# Sixteen variants of a helical minibinder against a DUF1579 protein

The target is a bacterial DUF1579 domain-containing protein, and the sequence used may be one domain of it. The binder is a minibinder of 86 residues. Every pose, contact and effect on binding below was computed by a structure prediction model scoring the interface; nothing was measured.

Target sequence: MSENTQIQPLTPDPALKALDKFIGSWEMRGGLVGAEEQNIHGKVEFRWMPGGFFLEQHISLDFAGMVQIDSTEIIGYDPETGTYPSTVYSNMSPQPLPYLWRVDGDEVTITVNYGPLDATFTGRFTDGGNSFGGSWRPNPGADETVNVAYDVAGGRVS

Starting binder sequence: GYEEFKRKLRYAKEKAKEELAKGPDPNPYVVTIQSITIWAILFQAKRQGFDLAGIDPEEVKEKLLSLDPKEALKYMIEVAEKILNN

The predicted pose of the binder on its target:
Amino acid sequence: MSENTQIQPLTPDPALKALDKFIGSWEMRGGLVGAEEQNIHGKVEFRWMPGGFFLEQHISLDFAGMVQIDSTEIIGYDPETGTYPSTVYSNMSPQPLPYLWRVDGDEVTITVNYGPLDATFTGRFTDGGNSFGGSWRPNPGADETVNVAYDVAGGRVS
Amino acid sequence: GYEEFKRKLRYAKEKAKEELAKGPDPNPYVVTIQSITIWAILFQAKRQGFDLAGIDPEEVKEKLLSLDPKEALKYMIEVAEKILNN
């Protein structure tokens, strides 16, 4: 009887602390693989949602001068798998998009396997957590016209 | 090179045709990304000085952005075909 409060904890899982390094504002730059120009530019902001159970990302990217991508991503933690499932809400999609984050120290892996989306992001923090670099690549066999390969680098603004 | 450009453009065109062939209401996210991919191939080809059959990627971008996703991809297929048949 006195144990019921232990079944529904009111505090975030300690594993969410691995996401603290994302918090803040970032200026992002990047380019399409095979292109000579760095024509991807944007801003990223991470904040904890009230309660501390979810990390919220707002991203605004100018993608090669062709499209403005404005997305919100909500990232949580799944203790059953030890991973960070997320959902992306984007101006580019009528459907929410499920992604999966894996965070191991300074290394970040994000995967998507949803309809024709079949790609992996790999990246890492450097410069004491003030810089970040990474790449999106289609998974083997994926449609490269939908899963665009590009590189990004980010610097913390605050 | 020029042969890699044409190979990439042909592949992107064929994947676009496959998507439109799936039905009358293609996935708008997929068709939008495919349009952008074709445009990016053209943009890079212009930067490398390849012959685009008189097509200007900046004019293509303006028209692409004025169309619904399905019509935009149909337009991009037409652009790719003109270049590939040149």
């Amino acid at each position: 009887m006195s144990e019921n409060t232990q079944i529904q904890p009111l505090t975030p899982d300690p594993a969410l602390k691995a996401l603290d390094k994302f918090i803040g504002s970032w200026e992002m730059r990047g380019g399409l693989v095979g292109a000579e120009e760095q024509n991807i530019h944007g801003k990223v902001e991470f904040r904890w949602m009230p309660g501390g159970f979810f990390l919220e990302q707002h991203i605004s990217l100018d993608f090669a001068g062709m499209v403005q991508i404005d997305s919100t991503e909500i990232i949580g933690y799944d203790p059953e798998t030890g991973t960070y499932p997320s959902t992306v809400y984007s101006n580019m999609s009528p459907q929410p998009l499920p992604y999966l984050w894996r965070v191991d120290g300074d290394e970040v892996t994000i995967t998507v396997n949803y309809g024709p989306l079949d790609a992996t992001f790999t990246g890492r923090f450097t410069d004491g957590g003030n810089s970040f670099g990474g790449s999106w690549r289609p998974n083997p066999g994926a449609d490269e016209t939908v899963n665009v390969a590009y590189d990004v680098a980010g610097g913390r603004v605050s | 090179g020029y042969e890699e450009f044409k190979r990439k453009l042909r592949y992107a065109k064929e994947k676009a045709k496959e998507e439109l062939a799936k039905g009358p209401d293609p996935n708008p996210y997929v068709v939008t990304i495919q349009s952008i991919t074709i445009w990016a191939i053209l943009f890079q080809a212009k930067r490398q000085g390849f012959d685009l059959a008189g097509i200007d990627p900046e004019e293509v971008k303006e028209k692409l952005l004025s169309l619904d996703p399905k019509e935009a991809l149909k337009y991009m297929i037409e652009v790719a075909e003109k270049i590939l048949n040149n």

The site combines a greasy surface on the target's strands (L32, F63, M66, V67, L97, L117) with surrounding loops. Two of these loops carry acidic pairs, E36 and E37 in one, D143 and E144 in the other. Others contribute M92, S93, P94 and P116. The starting design had no reliable predicted pose, so its contacts could not be described. Each variant was compared with the incumbent, the best design so far.

## 1. K15L

This mutation replaced a lysine on the binder's helix 1 with leucine, exchanging a long, charged side chain for a greasy one. With no reliable pose, the lysine's contacts were unknown. The variant came out behind in the prediction, and the incumbent stayed. The leucine's pose was no clearer, so the contacts offer no explanation.

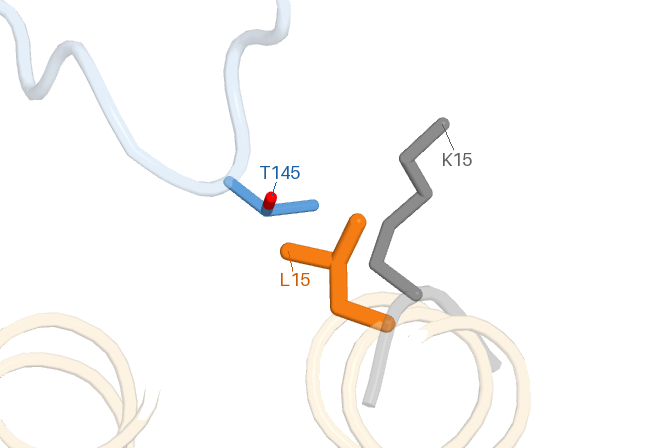
Close-up of K15L, with the old side chain in gray, the new one in orange and target residue T145 in blue; the old binder is laid onto the new pose. Dashes in these pictures mark polar contacts in a single prediction; the text follows the consensus of the predictions, so the two can differ.

## 2. Q34N

Q34 sits on helix 2, and asparagine keeps its amide group on a shorter side chain. What the glutamine touched was still unresolved. The mutation was predicted to destabilize the complex, so Q34 was kept. The new pose was also unreliable, leaving the cause open.

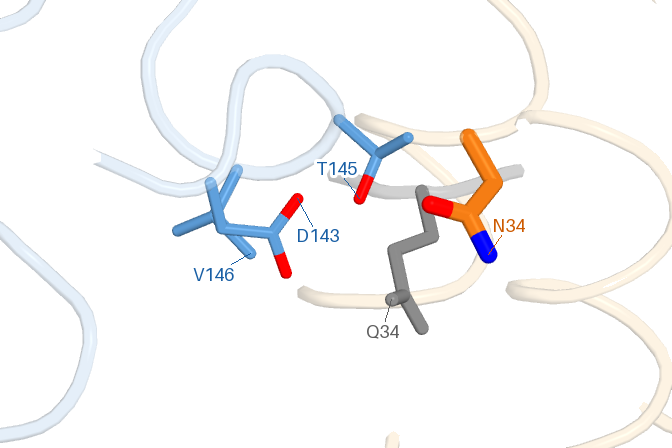
Close-up of Q34N with target residues D143, T145 and V146.

## 3. Q34R

Here the same glutamine, its contacts still unknown, became arginine, which is longer and positively charged. Computed binding went down, and the incumbent was unchanged. Again no trustworthy contacts emerged to say why.

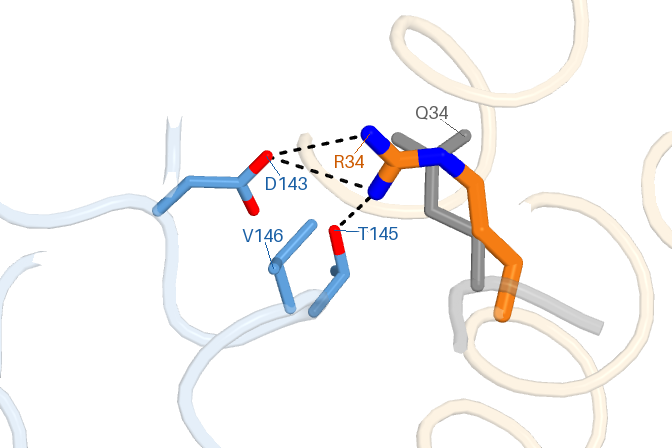
Close-up of Q34R with target residues D143, T145 and V146.

## 4. Q34I + W39L + R47E + L64F

Three mutations fell on helix 2: Q34I removed a polar group, W39L an aromatic ring, and R47E reversed a charge. The fourth, L64F, put a ring on helix 3. None of the old residues had a dependable contact. The modelled interface deteriorated, and none of the four was carried forward. Without a clear pose, the loss cannot be assigned to any one of them.

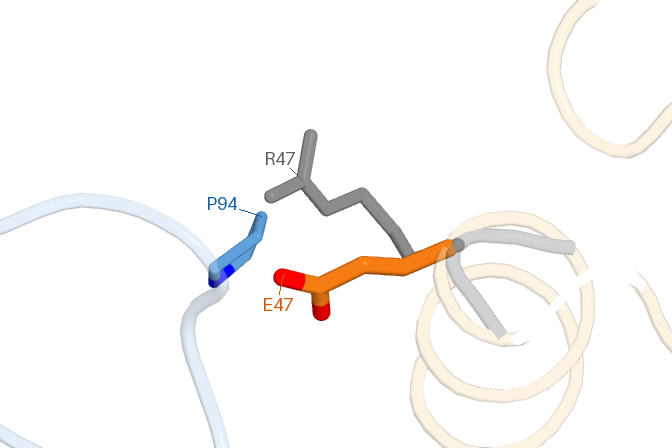
Close-up of R47E with target residue P94; the old binder is laid onto the new pose.

## 5. E19R

E19, on helix 1, was an acidic residue with no known contact. Arginine reversed its charge. The variant was predicted to stabilize the complex by a large margin and became the new incumbent, carrying R19 forward. The pose was now confident, with R19 resting against the target's P116. A likely reason is charge: a positive side chain should suit the neighbourhood of D143 and E144 better than a negative one.

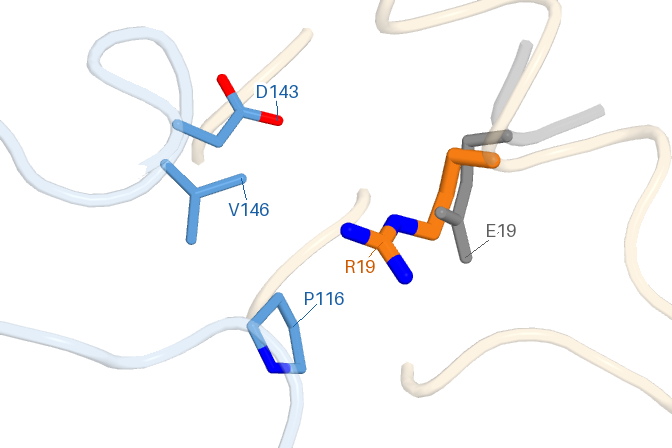
Close-up of E19R with target residues P116, D143 and V146.

## 6. Y11R

The incumbent's Y11, on helix 1, lay against the target's T145. Arginine exchanged its aromatic ring for a positive charge. Computed binding went down sharply, and Y11 was retained. R11 did form a salt bridge with E144, but elsewhere Q34 lost its hydrogen bond to T145, I36 its contact with V67, and L64 its contact with M66. The new charge pair probably did not repay those losses.

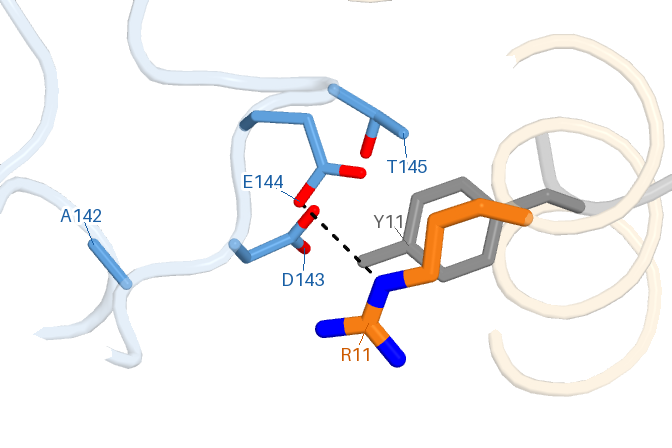
Close-up of Y11R with target residues A142, D143, E144 and T145.

## 7. K61Q

K61, on helix 3, lay along the target's M66. Glutamine is shorter and uncharged. The prediction barely moved, and the incumbent stayed. Q61 kept the M66 contact, and its side chain added a hydrogen bond to the backbone of G65. Retaining the main contact may explain why so little changed.

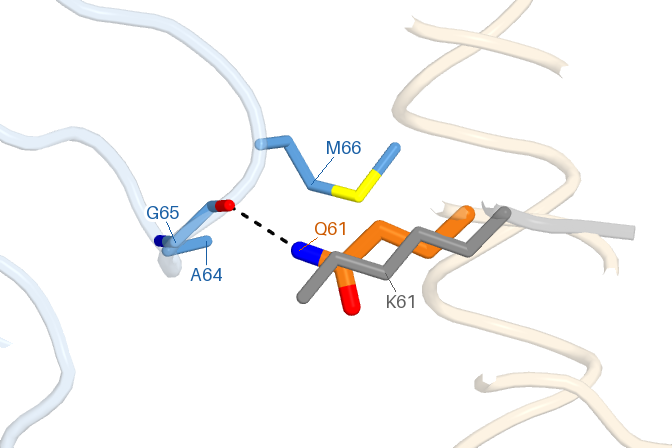
Close-up of K61Q with target residues A64, G65 and M66.

## 8. R47L

R47, on helix 2, formed salt bridges with the target's E36 and E37. Leucine cannot carry that charge. The variant was predicted to destabilize the complex severely, so R47 remained. L47 only grazed E36. R7 gained a salt bridge with E144 and R19 a hydrogen bond to T145, while V30 and Q34 lost contacts with V146, and Q34 its hydrogen bond to T145. Leaving two acidic residues without their partner is the likeliest cost.

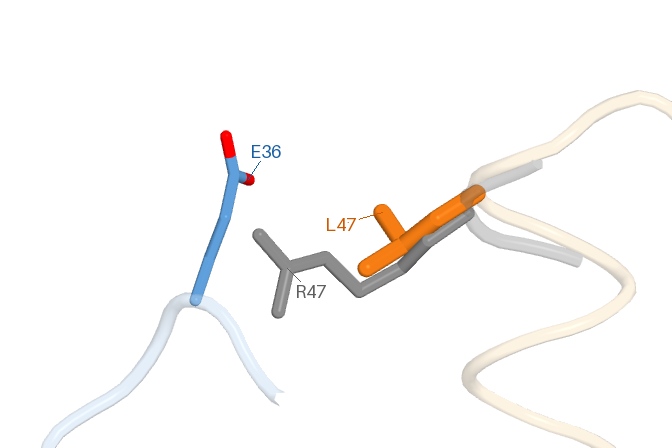
Close-up of R47L with target residue E36; the old binder is laid onto the new pose.

## 9. A12V + I33L + Q34N + T37S

A12, on helix 1, just reached T145. The other three sit on helix 2: I33 lay against V146, Q34 hydrogen-bonded to T145 and touched V146, and T37's side chain hydrogen-bonded to the backbone of T145. The variant came out behind in the prediction, and all four mutations were dropped. V12 made fuller contact with T145 and L33 held on to V146, but N34 met T145 only through a backbone-to-backbone hydrogen bond, and S37's bond moved to the backbone of E144. V30 also lost P116 and V146. The shorter amide at 34 may have contributed, though this set cannot isolate it.

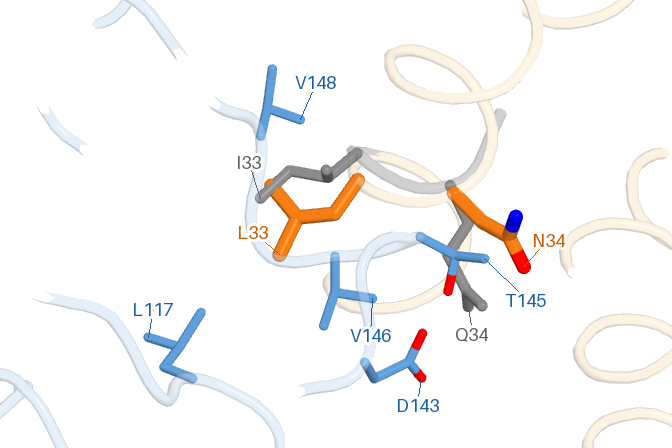
Close-up of I33L and Q34N with target residues L117, D143, T145, V146 and V148.

## 10. Y29M

Y29, at the start of helix 2, packed against the target's M92, S93 and L97. Methionine replaced the ring with a flexible, nonpolar chain. The modelled interface improved, and M29 joined the incumbent. It kept all three contacts and added L117. A side chain without a polar hydroxyl probably suits this mostly greasy patch better.

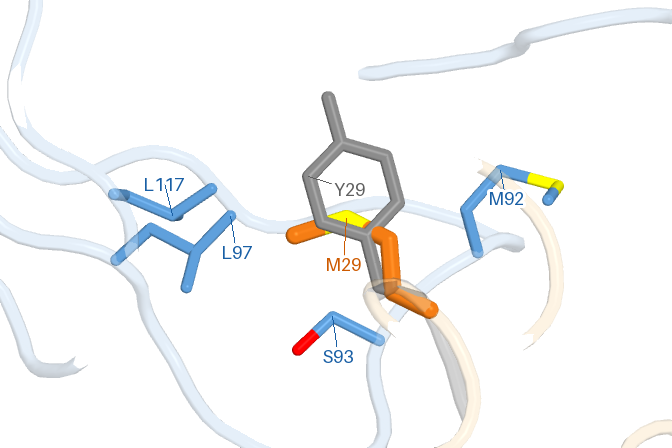
Close-up of Y29M with target residues M92, S93, L97 and L117.

## 11. N27D + I33L + W39Y + A45G

N27, in the loop before helix 2, hydrogen-bonded to S93. On the helix itself, I33 touched V146, W39 lay against M66, and A45 had no steady target contact. Together the four mutations were predicted to stabilize the complex, and all were carried forward. D27 kept its hydrogen bond, L33 added V148, Y39 stayed on M66, and G45 still touched nothing. Elsewhere, I36 gained F63, while M29 gained a backbone hydrogen bond with M92 but lost L117, and K15 lost D143. The wider reach of L33 may have helped, but the credit cannot be divided.

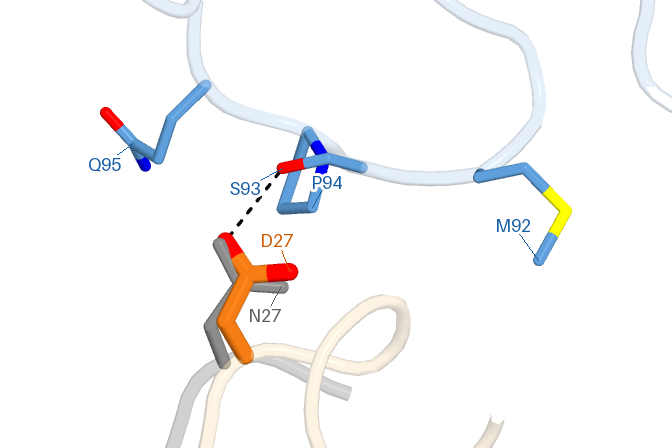
Close-up of N27D with target residues M92, S93, P94 and Q95.

## 12. Y39I

The incumbent's Y39 packed against M66. Isoleucine is still greasy but smaller, with neither ring nor hydroxyl. Computed binding went down by a large margin, and Y39 stayed. I39 still touched M66, but R19 lost P116, D27 its hydrogen bond to S93, and P28 its contact with P94. The smaller side chain may have held the helix less well.

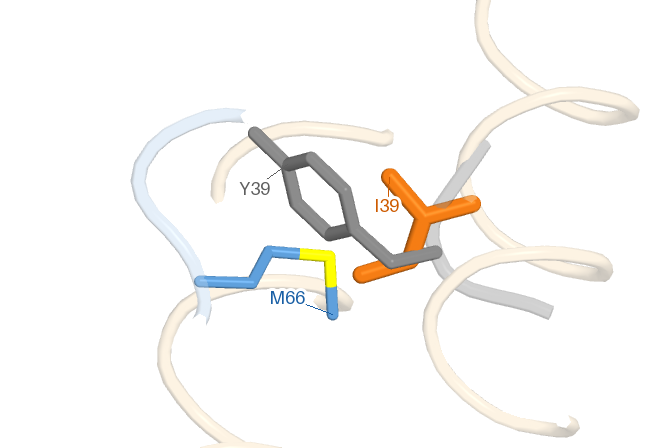
Close-up of Y39I with target residue M66.

## 13. S35N

S35, on helix 2, had no steady target contact. Asparagine is larger and still polar. The complex was predicted to be less stable, and S35 was kept. N35 just reached M66, while the contacts of R19, D27 and P28 with P116, S93 and P94 were lost. A bulkier polar group beside a greasy methionine is a plausible cause.

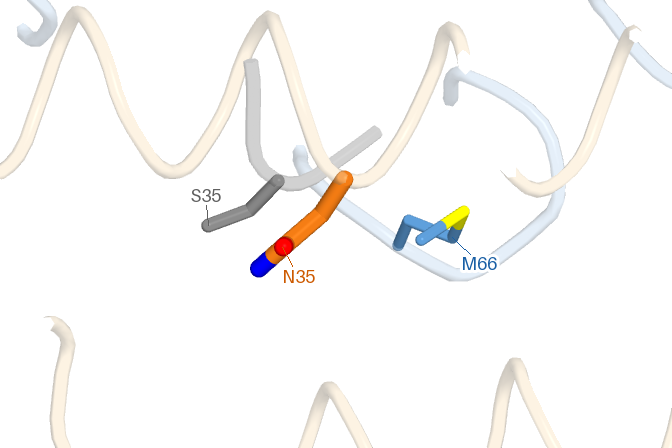
Close-up of S35N with target residue M66.

## 14. K15R + S35H + Y39F + R47N

K15 touched T145, S35 nothing steadily, and Y39 M66, while R47 held a salt bridge with E36. The modelled interface deteriorated badly, and the incumbent kept its original residues. R15 gained a salt bridge with D143, and F39 reached L32 as well as M66. H35 only brushed M66, and N47 made just slight contact with G34, A35 and E36. Losing the charge at 47 probably hurt, but the four effects remain entangled.

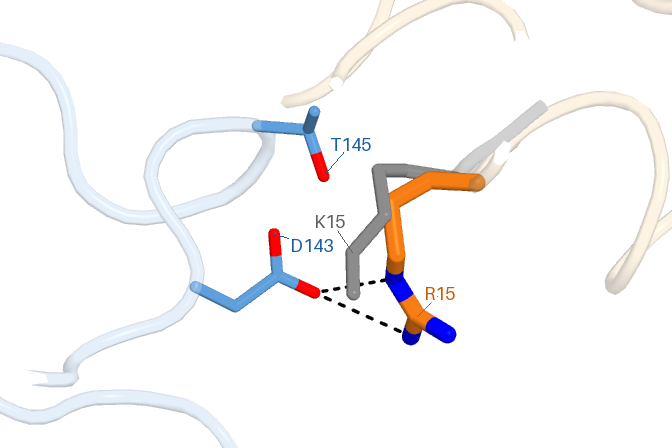
Close-up of K15R with target residues D143 and T145.

## 15. F43A

F43, on helix 2, lay against E37. Alanine removed nearly all of that side chain. Binding was predicted to be about the same, and F43 was retained. A43 had no steady target contact, while M29 gained S93. A ring beside an acidic side chain was perhaps never worth much here.

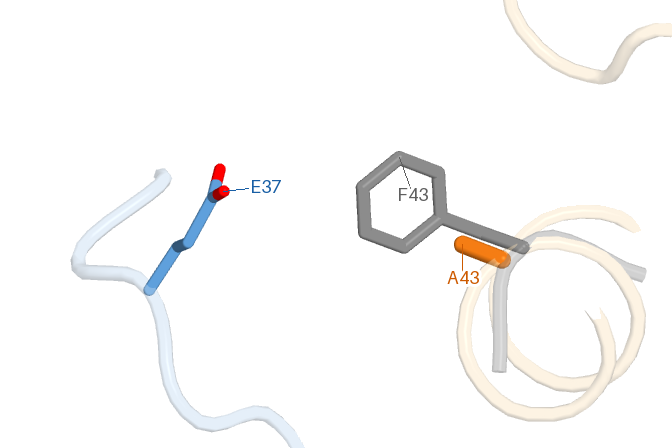
Close-up of F43A with target residue E37.

## 16. T32D

T32, on helix 2, packed against V67 and M92. Aspartate is similar in size but negatively charged. The variant came out behind in the prediction, leaving the incumbent in place. D32 kept V67 but lost M92, and the contacts of R19, D27 and P28 with P116, S93 and P94 disappeared too. A negative charge is a poor match for greasy neighbours, which probably explains the drop.

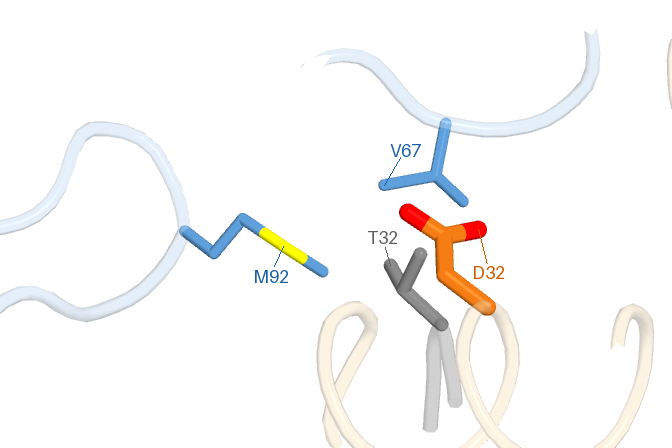
Close-up of T32D with target residues V67 and M92.

## The overall best and what this target wants

The best design was the variant from trial 11. It differs from the start by E19R, Y29M, N27D, I33L, W39Y and A45G, and was predicted to bind far better, with a confident interface.

Final binder sequence: GYEEFKRKLRYAKEKAKERLAKGPDPDPMVVTLQSITIYAILFQGKRQGFDLAGIDPEEVKEKLLSLDPKEALKYMIEVAEKILNN

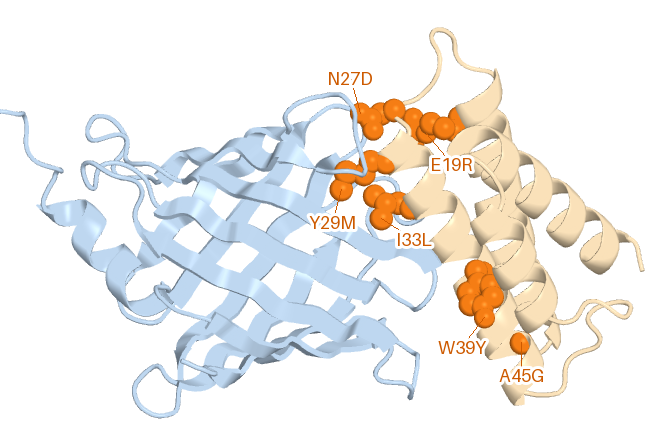
The whole final complex, with the target in pale blue, the binder in pale orange and the side chains that differ from the start as orange spheres.

The predictions favor a binder whose second helix covers the greasy strands while positive side chains meet the acidic loops. Position 47 wants arginine, which pairs with E36: leucine alone was far worse, and the sets containing glutamate or asparagine also lost. Position 19 favored arginine over glutamate, and in the final model R19 pairs with D143. Positive charge is not welcome everywhere, though, since arginine at 11 cost far more than its salt bridge returned. Tyrosine is the better choice there.

Against the greasy surface, position 29 favored methionine over tyrosine. Position 39 favored tyrosine clearly over isoleucine; its comparisons with tryptophan, leucine and phenylalanine came only within sets. Threonine at 32 should not become aspartate, and serine at 35 should not become asparagine.

Near T145, glutamine at 34 is best left alone: asparagine and arginine each lost, although those tests came before there was a reliable pose. Lysine at 15 was better than leucine, with the same caution. Positions 43 and 61 tolerated the single changes tried, which makes them reasonable places to vary for other purposes. The separate contributions of D27, L33 and G45 remain unknown.